# Mutating a minibinder against a PaaI family thioesterase

The target was a PaaI family thioesterase from Ruegeria.

Target sequence: MADTELKRWPLKLAQTLGYSVGFNRETQQAFCGLEMGDLHRNPRGTIHGGIMETMLDTVGGLTASLSEDPDSVMPALTMTLTINYVSAVASGRLRAVGRVTGGGRKSKFVDCELRDEADALIATSTGVFKLLPDQRAGGGK

Starting binder sequence: QNEYERRLEAMLRELERNPERAEELEEEFEELVDEMAEHGAFTPEAVRLARRLQRRIEAYLRQ

Co-folded model of the target and the binder:
């Protein structure tokens, strides 16, 4: 079990929406988890597309950053993100996982999958993330 | 059509013509993608071409 949850990830968005993030050093993949509540649902009772997008964007950028330097999170700027919404989901826990599929040293292609507790595919994404090593924690060069 | 799109297309053609260069082209591709990130050049077409080229390079290196 190499999964590490980042309990105090500094994003206020994560606190507001209630998702968690973590990283698996052996696979070099970030993951993002959410227990669905009423805040996350559209009027039809299924998860908002924007919530899924937020989870996929977060896990994509974190995977890109930590795959380059697992000991030091650097900011990642989303250059592109394309999402396929595969299934509606109304309740339960969701988990997104990212995987680097290519790119250069300063930019990463990351593919992500969002799945429910039954391991059903809910959504996928493909994205390009630019790494900003000069903007690591501490704000300076 | 911008210069990055033309360069990606040229690399696709080179890979098809000379697949034995796949490993060298992979290195060139990685440098090109980093340059695109520096200049914010990921238009929809550039992204499509870059992903196609990456998949083709991977296919040749795997096979």

All structures and binding changes described here were computed, not measured in the lab.

## Round 1: E31D and Q54D

In the starting binder, E31 on helix 2 had no lasting target contact, while Q54 on helix 3 lay against target G102 and hydrogen-bonded to the G103 backbone. According to the prediction, the E31D/Q54D variant bound better, and it became the template, the best design so far and the basis for further mutations.

D54 kept the hydrogen bond and met target F109, whereas D31 made no contact. This pointed to position 54, although neither mutation was tested alone.

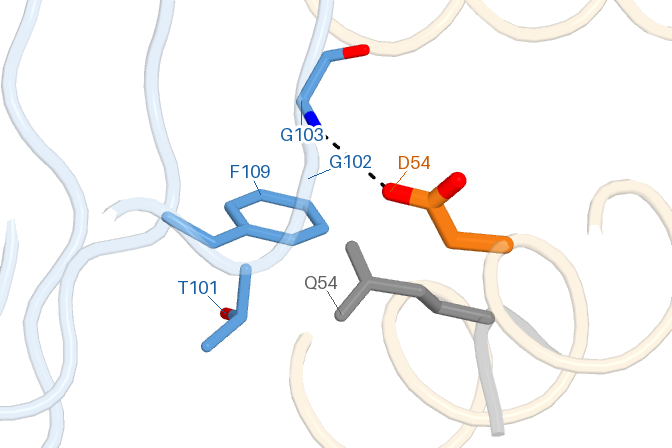
Q54D beside target G102, G103 and F109, with the old side chain gray, the new one orange and target residues blue. Here and below, any dashes link polar atoms that lie close in one sampled model; the description keeps to bonds found in a majority of the models.

## Round 2: E26L and A37N

On binder helix 2, E26 made no steady target contact and A37 touched target K130. With E26L and A37N introduced, binding was predicted to weaken, so the template stayed.

N37 met target M79 in a shifted pose, and L26 touched nothing on the target. Binder V33 lost target F109 and binder D34 lost a backbone hydrogen bond to target R105, perhaps outweighing new bonds from binder E30.

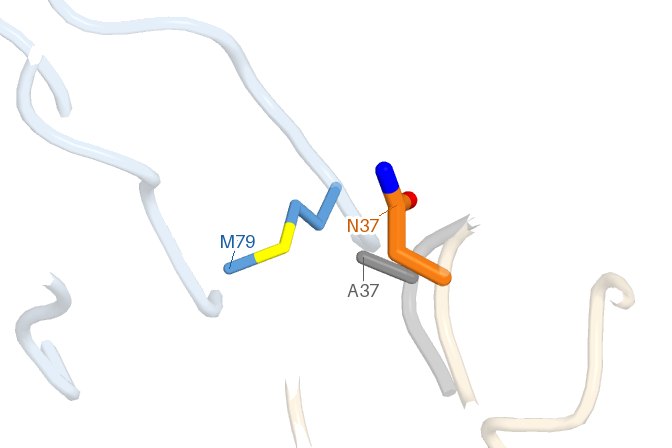
A37N near target M79, with the old binder overlaid on the new pose.

## Round 3: E26L and E58H

E26L returned with E58H on helix 3; neither original glutamate had a stable target contact. The binder bearing both was predicted to engage the target more tightly than the template, and replaced it.

Neither L26 nor H58 formed a steady contact, so the contacts did not explain the gain.

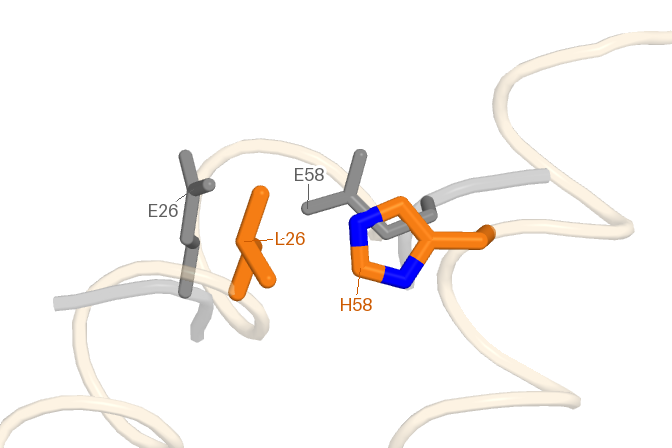
E58H and E26L, with no target residue near enough to draw.

## Round 4: E9A and E30D

Binder E9 on helix 1 lay outside the interface, and E30 on helix 2 rested against target G104. Together, E9A and E30D greatly weakened predicted binding and were dropped.

D30 hydrogen-bonded to the backbone of target R105, K106 and S107, but the pose moved, drawing binder V33 and D34 off target G104. The new bonds may have come at the expense of existing contacts.

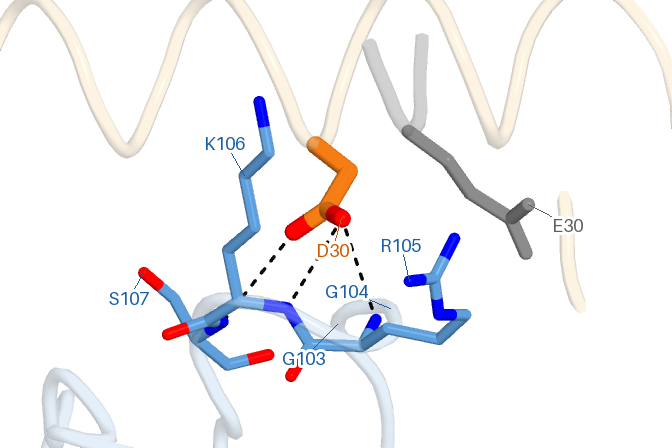
E30D beside target residues G103 to S107.

## Round 5: E27D and A37N

On binder helix 2, E27 had no regular partner on the target, and A37 touched target K130. In the prediction, E27D with A37N seemed inconsequential for binding, and the template was retained.

D27 stayed free and N37 again met target M79. As the pose shifted, binder V33 lost packing while E30 gained hydrogen bonds to the target's G104 to K106 loop, changes that may have roughly cancelled.

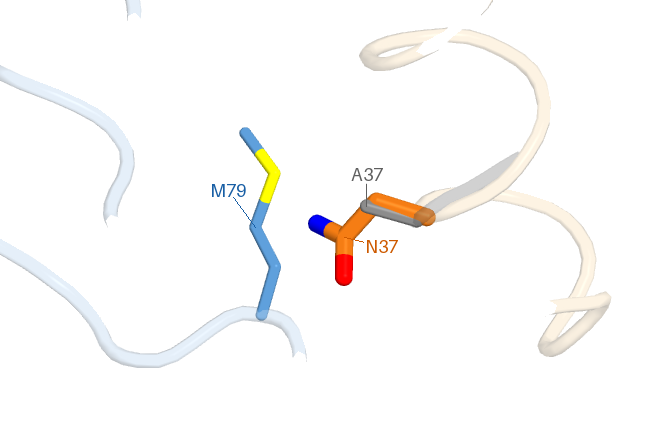
A37N and target M79, with the old binder superimposed on the new pose.

## Round 6: E30D and A37N

This round combined mutations at binder E30, which touched target G104, and binder A37, which touched target K130. The E30D/A37N variant was computed to bind worse than the template and was set aside.

D30 bonded to the target backbone from R105 to S107, and N37 to target K130. Binder V33, however, lost target G103, G104 and F109. The added polar contacts apparently did not make up for that packing.

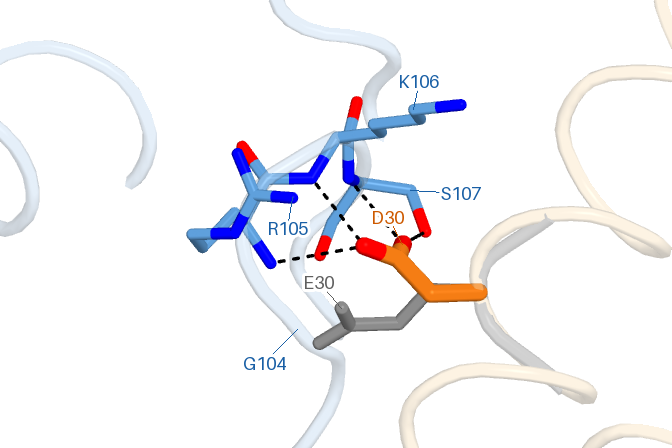
E30D near target G104 to S107, with the old binder laid over the new pose.

## Round 7: R17A and E30D

Binder R17 on helix 1 had no steady target contact, while E30 lay against target G104. When R17A and E30D were introduced, predicted binding fell sharply, and neither was kept.

A17 made no contact. D30 again bonded to the target backbone, the pose moved, and binder V33 lost packing. A similar loss with a different companion mutation cast further suspicion on E30D.

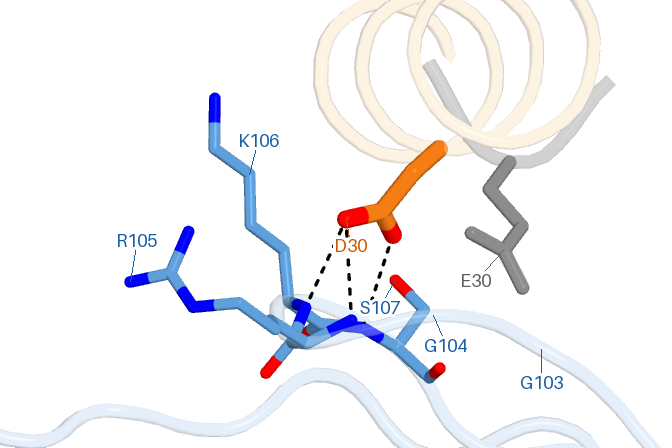
E30D alongside target G103 to S107.

## Round 8: V33I and D34E

On binder helix 2, V33 touched target G103, G104 and F109. Binder D34 hydrogen-bonded to the target backbone from R105 to S107 and to the S107 side chain. The binder bearing V33I and D34E was modelled as engaging far less tightly than the template, and was discarded.

In a shifted pose, I33 only grazed target S107. E34 formed a salt bridge with target K106 and touched K130, but lacked the backbone bonds. Its extra methylene may have kept the carboxylate from fitting the loop.

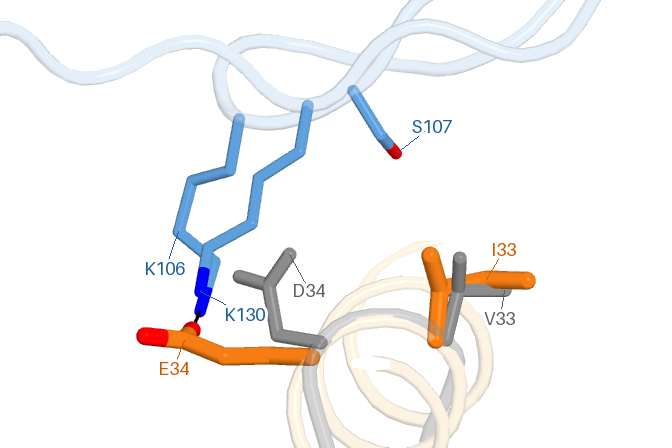
D34E and V33I near target K106, S107 and K130, with the old binder overlaid on the new pose.

## Round 9: V33I and A37F

Binder V33, against target G103, G104 and F109, was mutated again, now with binder A37, against target K130. V33I with A37F improved predicted binding, and this variant became the template.

I33 touched target F109, and F37 covered target L77 and M79, nonpolar strand residues that plausibly suited an aromatic ring. The pose also shifted: binder E30 now held the target loop backbone, while binder D34 paired with target K130. Neither mutation could be credited separately.

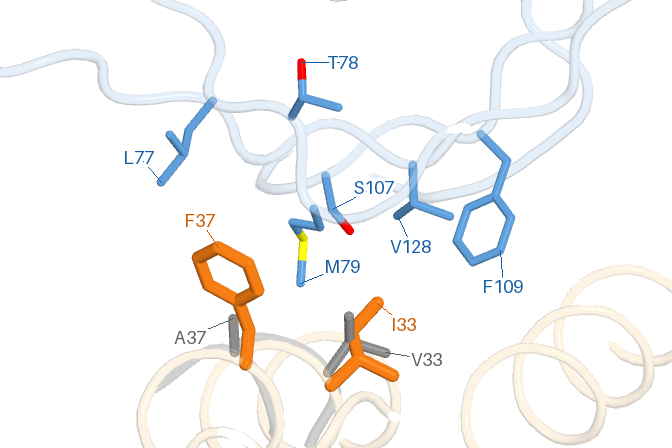
V33I and A37F near target L77, M79 and F109, with the old binder superimposed on the new pose.

## Round 10: E30D and D34E

In the new template, binder E30 hydrogen-bonded to the target backbone from G104 to S107, and binder D34 formed a salt bridge with target K130. Placed there, E30D and D34E appeared unfavorable to predicted binding and were not adopted.

E34 paired with target K106 and K130, but D30 lacked the bond to target G104, and binder I33 left target F109. Aspartate was probably too short to span the loop as glutamate had.

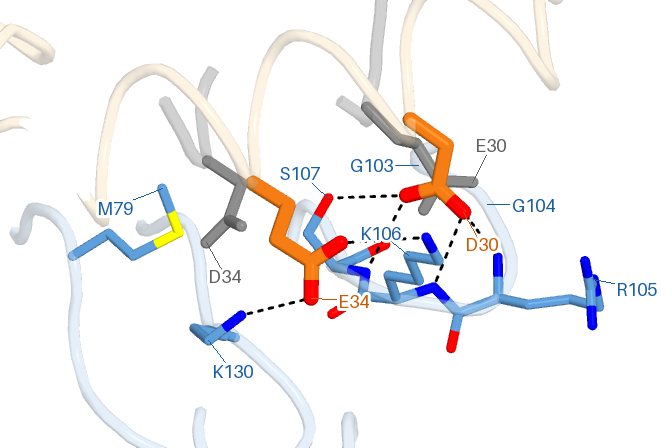
E30D and D34E with target G103 to S107 and K130.

## Round 11: E30D and A41G

Binder E30 held the target loop, whereas A41, in the loop between binder helices 2 and 3, had no lasting target contact. According to the prediction, the E30D/A41G variant bound far worse than the template, which stood.

D30 lost the hydrogen bonds to target G104 and S107, and binder I33 again left target F109. G41 made no contact, though glycine's flexibility may have added to the cost.

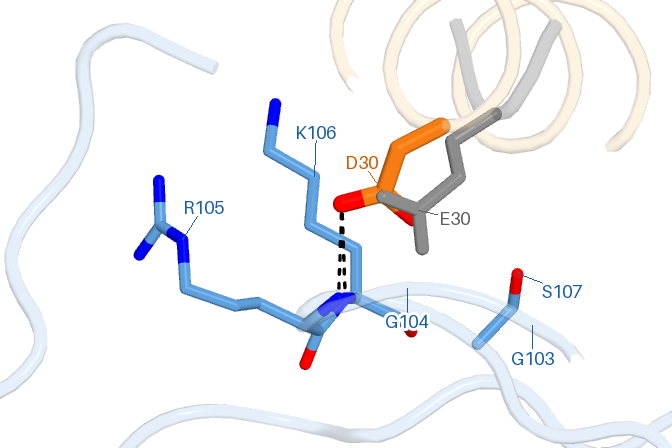
E30D next to target G103 to S107.

## Round 12: E27D and E30D

Binder E27 had no steady target partner, and E30 bonded along target G104 to S107. With both shortened to aspartate, binding was expected to weaken, so the template was unchanged.

D27 remained free, and D30 once more missed the target G104 backbone. Binder I33 and F37 lost target F109 and L77, respectively, suggesting that reaching the loop with a shorter acid disturbed packing further along the helix.

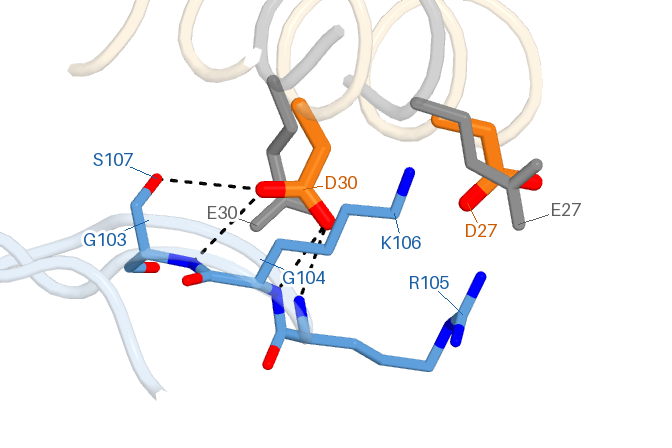
E30D and E27D with target G103 to S107.

## Round 13: E9A and F37N

Binder E9 lay outside the interface, while F37 covered target L77 and M79. The binder bearing E9A and F37N was predicted to engage much less tightly than the template and was dropped.

N37 retained only target M79, and A9 made no contact. Binder I33 lost target F109, and binder E38 lost its salt bridge to target K130. A small polar amide was probably a poor substitute for the ring on this nonpolar patch.

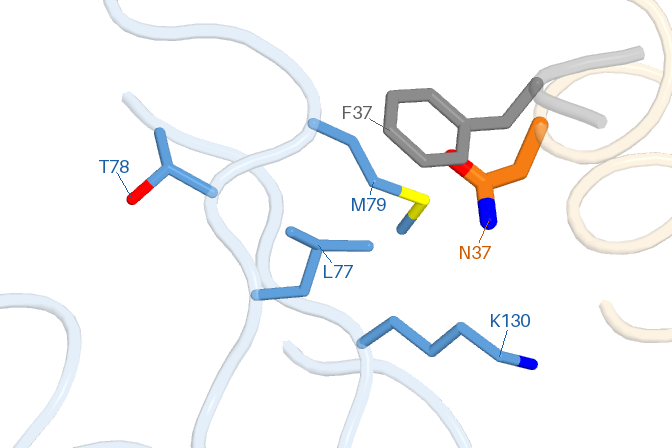
F37N near target L77, T78, M79 and K130.

## Round 14: V47A and H58D

On binder helix 3, V47 touched target T80, and H58 by now lay against target G102 and hydrogen-bonded to the G103 backbone. V47A with H58D greatly weakened computed binding, and the template stayed.

A47 scarcely reached target T80, D58 had no steady contact, and binder R51 traded its hydrogen bonds to target T126 for a salt bridge with target D111. Either the smaller side chain or the new negative charge near binder D54 could have been responsible.

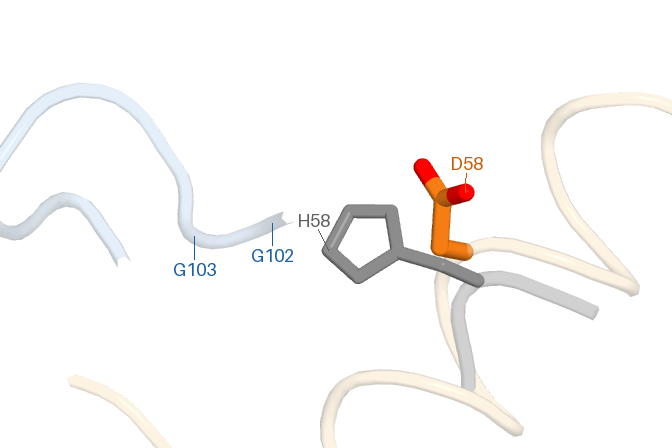
H58D beside target G102 and G103.

## Round 15: F29M and R51Q

Binder F29 on helix 2 and R51 on helix 3 both touched target F109, and R51 also hydrogen-bonded to target T126. In the template, F29M and R51Q seemed inconsequential for predicted binding and were not carried forward.

M29 and Q51 both stayed against target F109, while the T126 contacts vanished. Covering F109 may have mattered more than those hydrogen bonds.

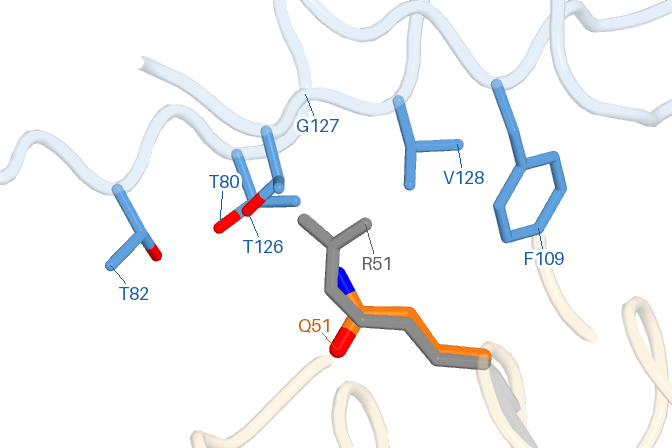
R51Q among target T80, T82, F109 and T126 to V128.

## Round 16: E30I and F42Y

Binder E30 bonded along target G104 to S107, and F42, in the binder loop after helix 2, rested on target M79 and T80. The E30I/F42Y variant was computed to bind far worse than the template and was discarded.

Y42 hydrogen-bonded to the target M79 backbone. I30 touched target G104 and R105, but its hydrocarbon side chain could not accept hydrogen bonds, a likely source of the loss. The pose shifted, breaking the salt bridges from binder D31 and D34 to target K106 and K130.

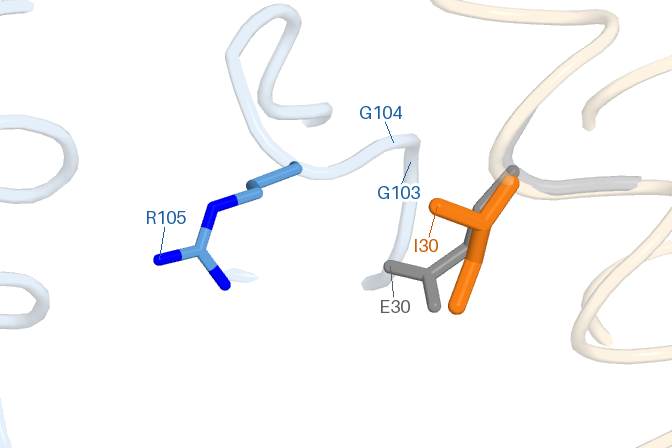
E30I near target G103, G104 and R105, with the old binder laid over the new pose.

## Round 17: D34S and F37L

Binder D34 formed a salt bridge with target K130, and binder F37 covered target L77 and M79. Once D34S and F37L were introduced, predicted binding dropped steeply, so neither was kept.

L37 still reached target L77 and M79 and added K130. S34 hydrogen-bonded to that lysine, but its salt bridges to binder positions 34 and 38 were gone. Lost charge pairing was a plausible cause, although leucine's smaller surface may have contributed.

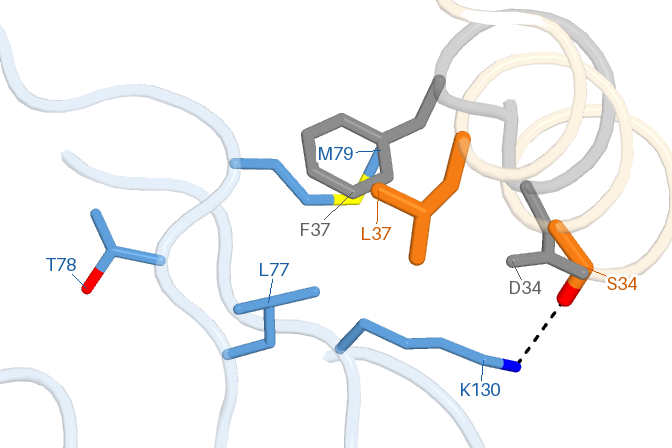
F37L and D34S with target L77, M79 and K130.

## Round 18: E30Y and F37A

Binder E30 held the target loop backbone, while binder F37 lay on target L77 and M79. The binder bearing E30Y and F37A was predicted to engage less tightly than the template, which was retained.

Y30 merely touched target R105, and A37 target K130. In the shifted pose, binder D34 returned to the target R105 backbone, as in the starting design, which may have cushioned the loss of the glutamate and the ring.

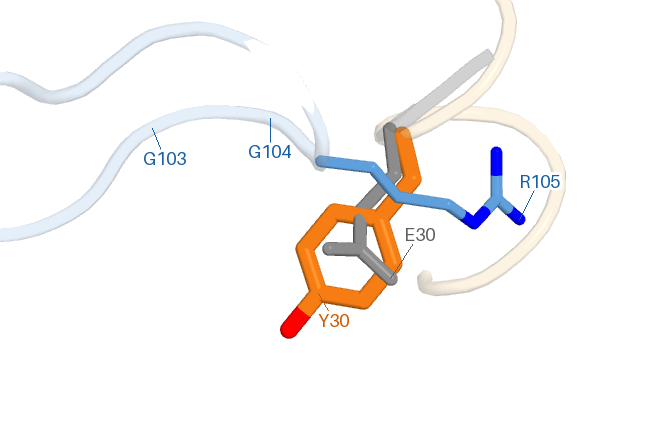
E30Y near target G103, G104 and R105, with the old binder overlaid on the new pose.

## The final design and what the target wants

The best design was the template from round 9, carrying E26L, E31D, V33I, A37F, Q54D and E58H. It was predicted to bind far better than the start, and its interface was modelled with confidence.

Final binder sequence: QNEYERRLEAMLRELERNPERAEELLEEFEDLIDEMFEHGAFTPEAVRLARRLDRRIHAYLRQ

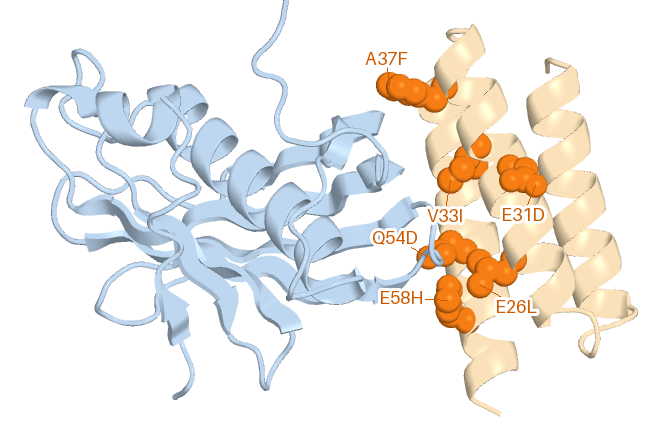
The final complex, with the target pale blue, the binder pale orange and side chains that differ from the start as orange spheres.

The predictions favored a binder carboxylate against the target backbone from G104 to S107, best supplied in the final pose by E30. Nearby acids matched the target's lysines: binder D31 paired with target K106, and binder D34 and E38 with target K130.

They also favored nonpolar cover for the target's strands, with binder F37 on target L77 and M79, binder F42 and V47 around target T80, and binder F29 and I33 on target F109. On helix 3, the polar D54 and H58 hydrogen-bonded to the target G103 backbone. Methionine at binder position 29 with glutamine at 51 was tolerated.

Because mutations came in pairs, individual preferences remained inferences. With that caution, the predictions argued against aspartate or a bulky uncharged residue at binder position 30, glutamate or serine at 34, smaller replacements for F37, and combining V47A with H58D. New polar contacts generally did not help when they displaced established packing.